The target is the exosporium leader peptide from Bacillaceae, possibly a single domain of the protein.

Target sequence: MSEENGFDSHGILNSAALDSNSIGPTLPPIPPFTLPSGPTGATGITGPMGATGSTGPTEPVPQSAFRAENPTSQSITEISTKVLFPTPIFDLNSEYDPLNSTFIPKQSGIYSIIASVVPFPDTPTIDQKFILLINVNGNPIERVDNYRENFNVNTVLMGTTASTIYRLNAGDTVEVFASFAGDTGTTVSGTNLNFFAAARFPSQ

Starting nanobody, numbered sequentially along the chain: EVKLVESGGGLVQPGGSLRLSCAASGSVSTIFVMGWYRQTPGKQRDLVADISFHRKTHYGDSVKGRFTISRDNTKNTVYLQMNSLKPEDTAVYYCYGLVPFRPAYWGQGTQVTVSS

Computed backbone of the complex, before any changes:
């Protein structure tokens, strides 16, 4: 009964197993829960292979996550324009097209999607509105309007993040669009300033 | 460390013209907005004009139609052409520059005096 929570007491980790966390020793029928690991399905099974023809090994779907950035500047106008993120940082399932700055999931599922952009308006001394969109198949599914009333000239940045959890089908196109209302401007160049990322929640 | 240096101030008669220049130096890649404020003794600084590196301009109401701002991005220099000068244009003119994540940079100022 007394379980070695020394495996990974923190909901996560200190077991003697692969991930060193919350499991009983011969594992009494404790359901210490581990999240699915990466896409090692076909080879991972030494377990119940011989038994019953089996519930069969459960193969996790491949992990899906990407992050892409744009360390350079891009002009933003009053016309809604695709924001470019040409520099992939990681892409676990080969789902991001850096040439078109488009995420195309290979599996249907529930995705966390985030885009963050730091704009700089051309006219910092007037009221400003910056619009950031996450579009799926050309349709906005998340919109953030960042309003700024009358700036003094000391600080003009309007860092804006759009974030959602959304069901995607395999083959959907996910892209980021932006515009200013009533002005023009640019994205600010720099590492870690302008990024686009998504990850799929575990499924099945 | 952007450094801004103004030039071109001086004494001029009403109706005359002056051209101010402000050159930026230092190790900054892009000055997103450059422009001018002016200050009369005992008063707050008033916006005169500014211009983005995309060359989008903005003018204070009292100078529209008389002043023209321009910039040369290869020289990091902003210019203010001041025409039809009036005695109320008398002030110290300060160049300023805006760079992301920094407070505004200011020049030392140049005196413009409009009198007969």
């Amino acid at each position: 009964m007394s379980e070695e929570n020394g495996f990974d007491s923190h909901g996560i980790l200190n077991s003697a197993a692969l991930d060193s966390n919350s499991i009983g020793p011969t594992l009494p029928p404790i359901p210490p829960f581990t999240l699915p690991s990466g896409p090692t399905g076909a080879t991972g099974i030494t377990g119940p292979m011989g038994a019953t023809g089996s519930t069969g090994p459960t193969e996790p779907v491949p992990q899906s996550a990407f992050r892409a950035e744009n360390p350079t500047s891009q002009s933003i106008t009053e016309i809604s324009t695709k924001v470019l993120f040409p520099t992939p940082i990681f892409d676990l399932n080969s789902e991001y097209d850096p040439l078109n700055s488009t995420f195309i999931p290979k599996q249907s599922g529930i995705y966390s999607i985030i885009a963050s952009v730091v704009p700089f308006p051309d006219t910092p001394t007037i009221d400003q509105k910056f619009i950031l969109l996450i579009n799926v198949n050309g349709n906005p599914i998340e919109r953030v309007d960042n309003y700024r009333e009358n700036f003094n000239v000391n600080t003009v940045l309007m860092g804006t993040t759009a974030s959602t959890i959304y069901r995607l089908n395999a083959g959907d196109t996910v892209e980021v669009f932006a515009s200013f209302a009533g002005d023009t401007g640019t994205t600010v160049s720099g590492t870690n300033l302008n990024f686009f990322a998504a990850a799929r929640f575990p499924s099945q | 460390e952007v450094k801004l240096v103004e030039s071109g101030g001086g004494l001029v008669q009403p109706g005359g013209s002056l051209r101010l220049s402000c050159a930026a130096s230092g190790s900054v890649s892009t000055i997103f907005v450059m422009g001018w404020y002016r200050q009369t003794p005992g008063k707050q600084r008033d916006l005169v004009a500014d211009i983005s590196f995309h060359r989008k301009t903005h003018y204070g109401d009292s100078v529209k139609g008389r002043f023209t701002i321009s910039r040369d991005n290869t020289k990091n220099t902003v210019y203010l052409q001041m025409n039809s000068l009036k005695p109320e244009d008398t002030a110290v003119y300060y160049c300023y520059g805006l760079v992301p994540f920094r407070p505004a940079y200011w020049g030392q100022g140049t005196q413009v005096t409009v009198s007969s």

All structures and binding effects described here are predicted by computation, and none has been measured in a laboratory.

## Round 1: position 101

In the binder's CDR3, F101 rests against target L157, V188 and L193. Would F to Y at position 101 be expected to mature affinity?

No, predicted affinity erodes sharply, and no reliable binding pose emerges. The added hydroxyl may be costly to bury among these nonpolar side chains. The starting design remains the running best.

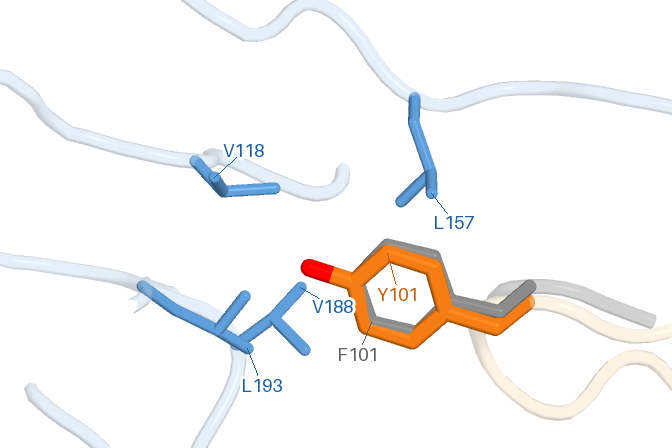
F to Y at position 101, overlaid on the earlier pose, with the old side chain gray, the new one orange, and target V118, L157, V188 and L193 blue. Here and below, any dashes link polar atoms that lie close in one sampled model; only those that persist from model to model count as bonds in the text.

## Round 2: position 55

The binder's R55, in CDR2, makes no lasting contact with the target. Does R to G at position 55 reduce predicted affinity?

No, it seems steady. Glycine also makes no stable contact, which probably explains the tolerance. Elsewhere, binder F32 picks up target V188 and binder L98 picks up target F120, without evident benefit. The replacement is not kept.

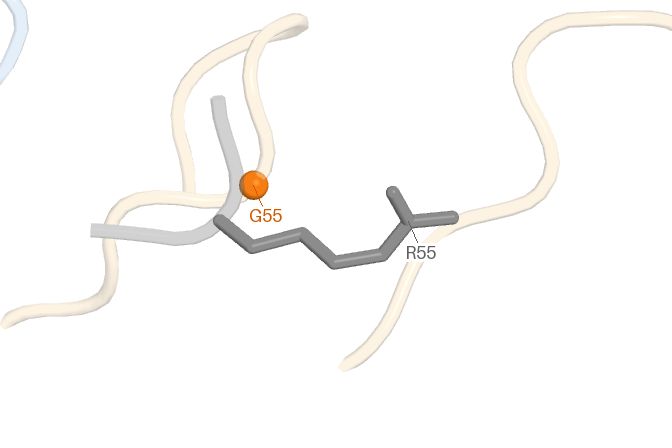
R to G at position 55, with no target residue near enough to show.

## Round 3: position 32

In CDR1, binder F32 lies against target F120 and T186. Is a variant with F to N at position 32 likely to gain or lose affinity?

It is predicted to gain, and it becomes the running best. N32 touches only target F120. Binder K56 gains a hydrogen bond to target T184, and binder F101 trades target L157 for V118. Meanwhile, binder F53 leaves target T186, and binder H54 loses its hydrogen bond to target D122. A smaller residue may let the loops settle better, though these mixed changes offer no clear explanation.

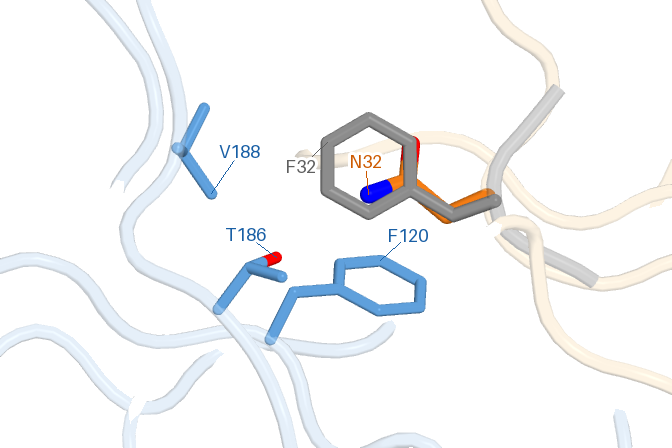
F to N at position 32, beside target F120, T186 and V188.

## Round 4: position 98

Binder L98, in CDR3, bridges target P124 and V153. Would L to T at position 98 count as affinity-maturing in the predictions?

No, modelled affinity falls steeply, and the variant cannot be placed with confidence. Threonine is shorter and more polar, so it probably fills this hydrophobic space poorly. L98 stays.

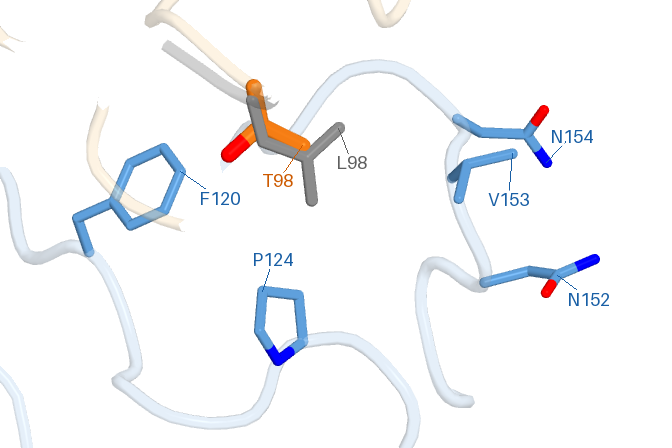
L to T at position 98, overlaid on the earlier pose near target F120, P124 and V153.

## Round 5: positions 32 and 33

In the binder's CDR1, N32 meets target F120 and V33 meets target P124. Do N to H at position 32 and V to Y at position 33 together reduce computed affinity?

Yes, it seems to drop greatly, leaving no dependable pose. The larger rings may crowd the target surface, but neither replacement can be blamed separately. Both are dropped.

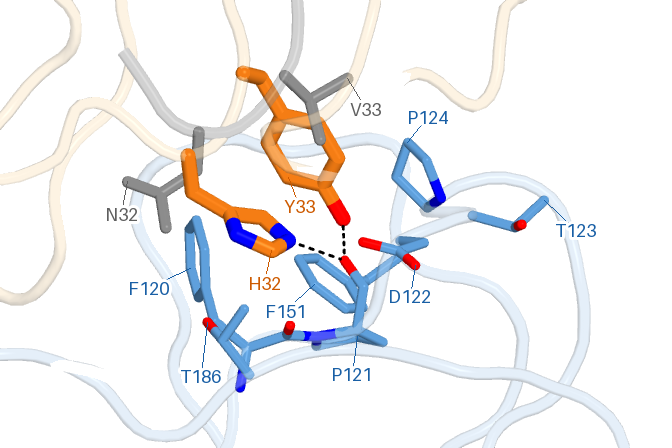
N to H at position 32 and V to Y at position 33, near target F120, P124 and T186.

## Round 6: positions 98 and 102

In the binder's CDR3, L98 contacts target P124 and V153, while R102 only grazes target T155. With L to V at position 98 and R to P at position 102, is affinity likely to rise or fall?

A large fall is predicted, and the binding arrangement becomes uncertain. Valine may lack leucine's reach, and proline may distort the loop, but their effects are not separated. Neither is kept.

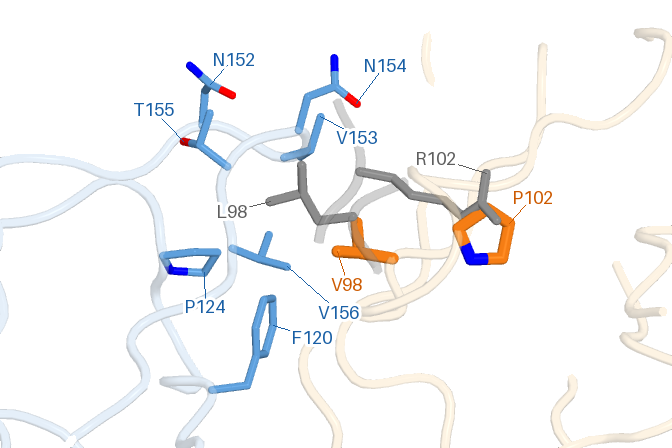
L to V at position 98 and R to P at position 102, near target P124, V153 and T155.

## Round 7: position 98

Binder L98 sits against target P124 and V153. Would L to Y at position 98 be expected to mature affinity?

No, predicted affinity erodes badly, with no trustworthy pose. Tyrosine may be too bulky. Alongside the threonine and valine variants, this suggests a space closely matched to leucine, which stays.

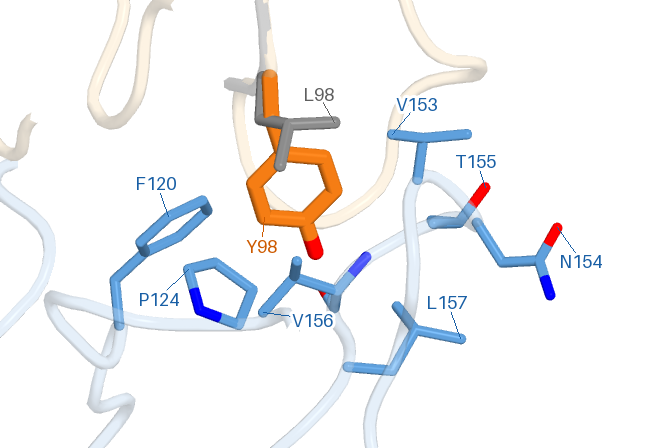
L to Y at position 98, overlaid on the earlier pose near target F120, P124 and V153.

## Round 8: position 101

In the running best, F101 nestles against target V118 and L193. Does F to W at position 101 lower modelled affinity?

Yes, it seems to decrease sharply, and no convincing complex forms. Tyrosine and tryptophan both add size and a polar group, so this patch may tolerate little beyond a plain phenyl ring. F101 is retained.

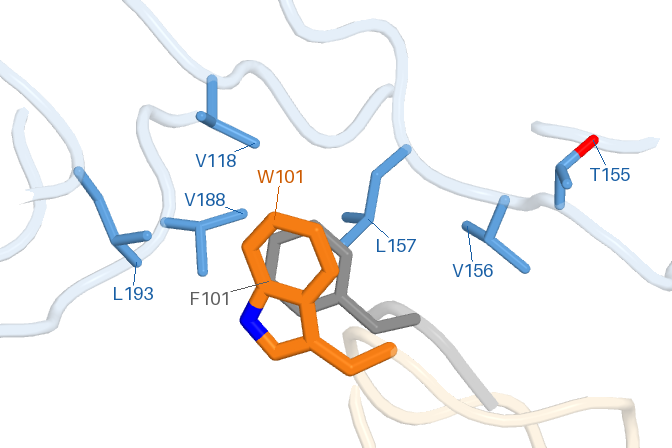
F to W at position 101, among target V118, L157, V188 and L193.

## Round 9: position 33

Binder V33 leans on target P124 from CDR1. Is V to L at position 33 likely to strengthen or weaken binding?

Binding is predicted to weaken greatly, and the pose is unresolved. Both residues are hydrophobic, so the likely problem is size or shape, which also fits the tyrosine in round 5. V33 stays.

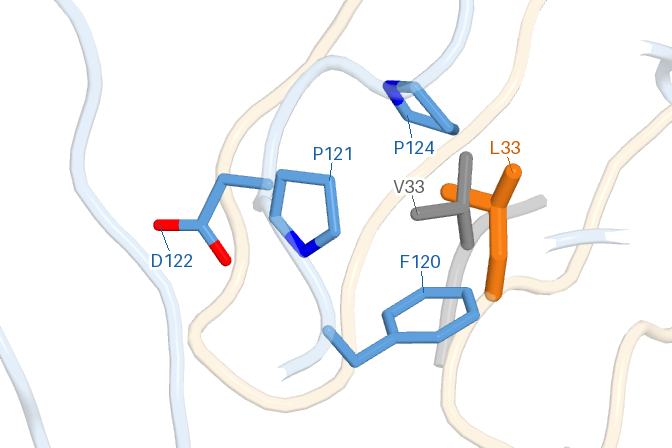
V to L at position 33, beside target F120, P121, D122 and P124.

## Round 10: position 32

Binder N32, in CDR1, touches target F120. Would N to Q at position 32 be predicted to mature affinity?

No, computed affinity erodes severely. Q32 still touches target F120, while binder H58 loses contact with target I126. That small change hardly explains so large a loss, although this position may prefer compact residues. N32 remains.

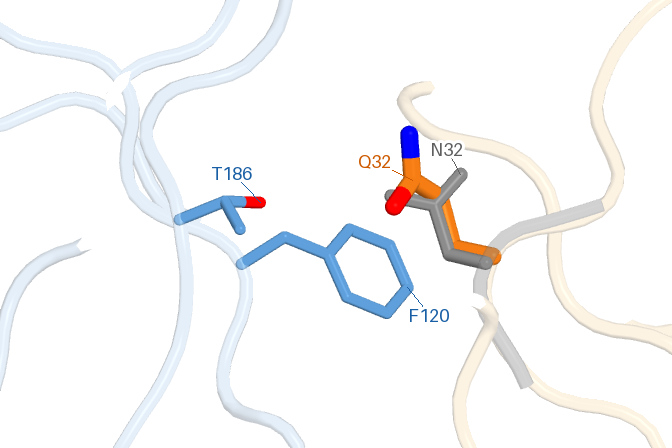
N to Q at position 32, beside target F120 and T186.

## Round 11: positions 52 and 56

In CDR2, binder S52 hydrogen-bonds to target D122. Binder K56 also touches that residue, forms a salt bridge with target D183 and hydrogen-bonds to target T184. Do S to R at position 52 and K to L at position 56 reduce predicted affinity?

Yes, it seems to plunge, with no reliable pose. Arginine may not fit where serine does, and leucine cannot make lysine's polar bonds. Either could be responsible, and both are discarded.

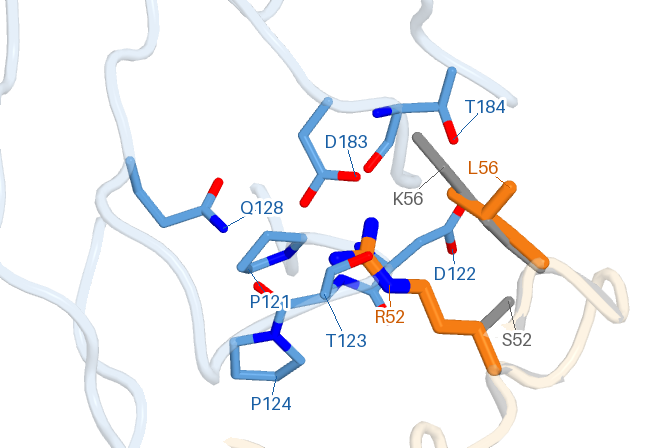
S to R at position 52 and K to L at position 56, overlaid on the earlier pose near target D122, D183 and T184.

## Round 12: positions 32, 54 and 55

Binder N32 contacts target F120. In the binder's CDR2, H54 rests on target T186 and R55 has no stable partner. Is a variant with N to P at position 32, H to R at position 54 and R to G at position 55 likely to gain or lose affinity?

It is predicted to gain, and all three replacements enter the running best. P32 keeps the contact with target F120, and G55 has no steady contact. R54 still rests on target T186, forms a salt bridge with target D122, and hydrogen-bonds to target S75 and the backbone of target G185. A long, positive side chain plausibly suits this acidic, polar area, but no variant isolates its contribution.

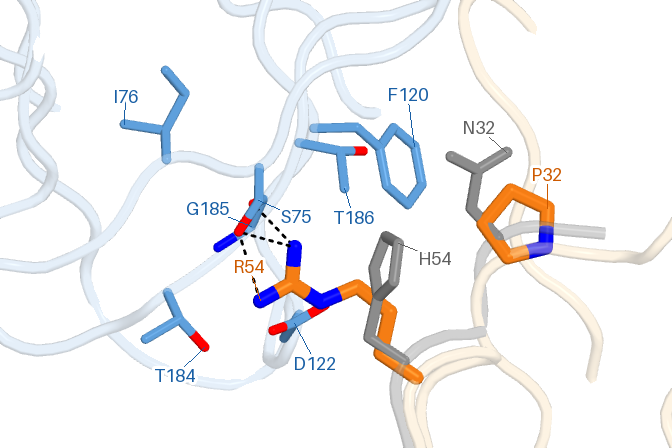
H to R at position 54 and N to P at position 32, near target S75, F120, D122, G185 and T186.

## Round 13: position 30

Binder T30, in CDR1, has no persistent target contact. Would T to I at position 30 be expected to mature affinity?

No, predicted affinity erodes. I30 finds no steady partner either, and although binder F101 regains target L157, the contacts do not explain the decline. The running best is unchanged.

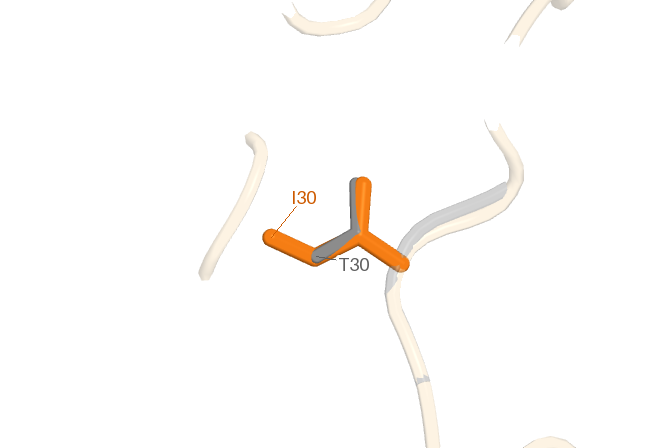
T to I at position 30, with no target residue close enough to draw.

## Round 14: positions 30 and 96

Binder T30 lacks a steady partner, while binder Y96, in CDR3, presses on target V153. Do T to I at position 30 and Y to F at position 96 together reduce modelled affinity?

No, it seems to increase, and both join the running best. I30 makes no lasting contact, and F96 keeps target V153. Since isoleucine alone fares worse in round 13, the gain points to F96, at least in this pairing. Removing the hydroxyl may make the ring easier to bury against valine.

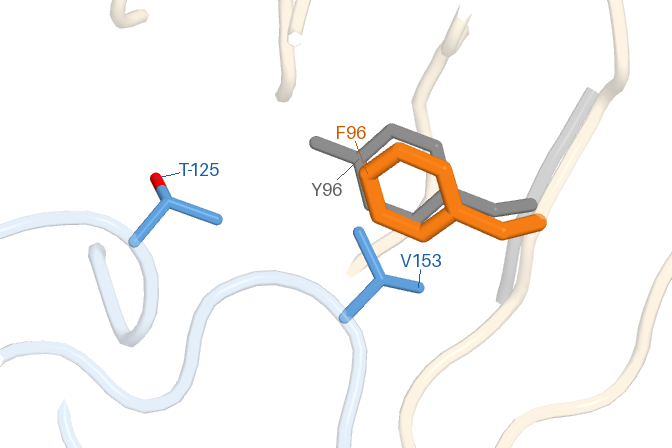
Y to F at position 96, beside target T125 and V153.

## Round 15: positions 52 and 102

Binder S52 hydrogen-bonds to target D122 from CDR2, and binder R102 brushes target T155 from CDR3. With S to Y at position 52 and R to T at position 102, is affinity likely to rise or fall?

It is predicted to fall heavily, with no credible pose, so neither replacement is kept. As in round 11, a bulky residue may disrupt serine's close fit, though the change at 102 could also contribute.

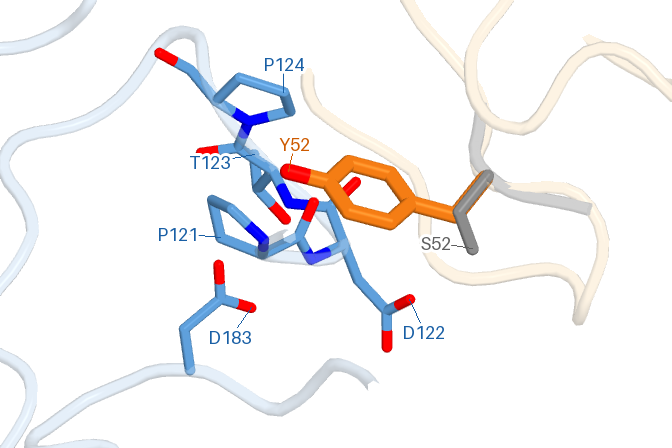
S to Y at position 52, overlaid on the earlier pose near target D122, P124 and D183.

## Round 16: position 29

Binder S29, in CDR1, has no regular contact with the target. Would S to G at position 29 be predicted to mature affinity?

No, computed affinity stays about flat. Glycine likewise makes no steady contact, suggesting that this position contributes little. S29 is retained.

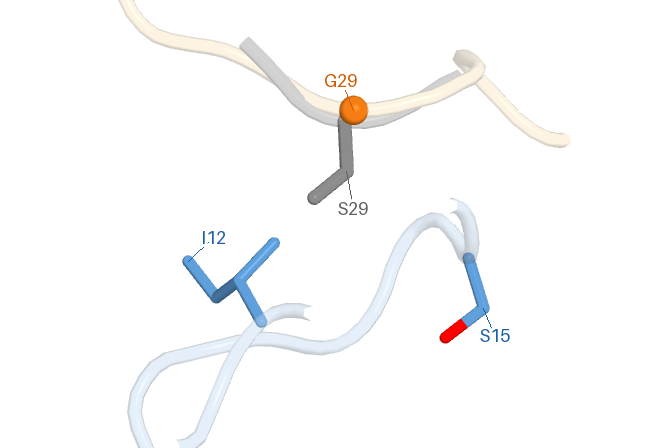
S to G at position 29, with the old binder overlaid on the new pose near target I12 and S15.

## What the predictions favor

The best design overall comes from round 14: EVKLVESGGGLVQPGGSLRLSCAASGSVSIIPVMGWYRQTPGKQRDLVADISFRGKTHYGDSVKGRFTISRDNTKNTVYLQMNSLKPEDTAVYYCFGLVPFRPAYWGQGTQVTVSS

It differs from the start by I30, P32, R54, G55 and F96. It is predicted to bind far better, with a confidently modelled interface.

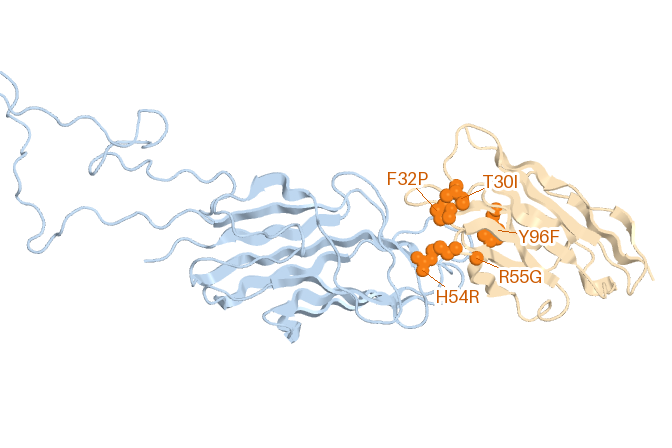
The whole final complex, with the target pale blue, the binder pale orange and the side chains that differ from the start as orange spheres.

The predictions favor closely fitted hydrophobic side chains on the target's nonpolar patches. Binder F96, L98, A104, W106 and Y37 gather around target V153, while binder V33 and L98 hold target P124. Binder P100 covers target F120 and V188, and binder F101 meets target V118, V188 and L193. Against target F120, binder position 32 seems to suit a compact residue such as asparagine or proline.

At the target's acidic loop residues, the predictions favor a polar, positively charged CDR2. The binder's small S52 and long R54 engage target D122, and its K56 pairs with target D183. Nearby, binder D50 and H58 hydrogen-bond to target T125.

The predictions argue against enlarging binder V33 or F101, resizing L98, placing glutamine at 32, or introducing I30 without F96. Bulky residues at 52 and the loss of K56 also look risky, though that evidence comes only from combined replacements.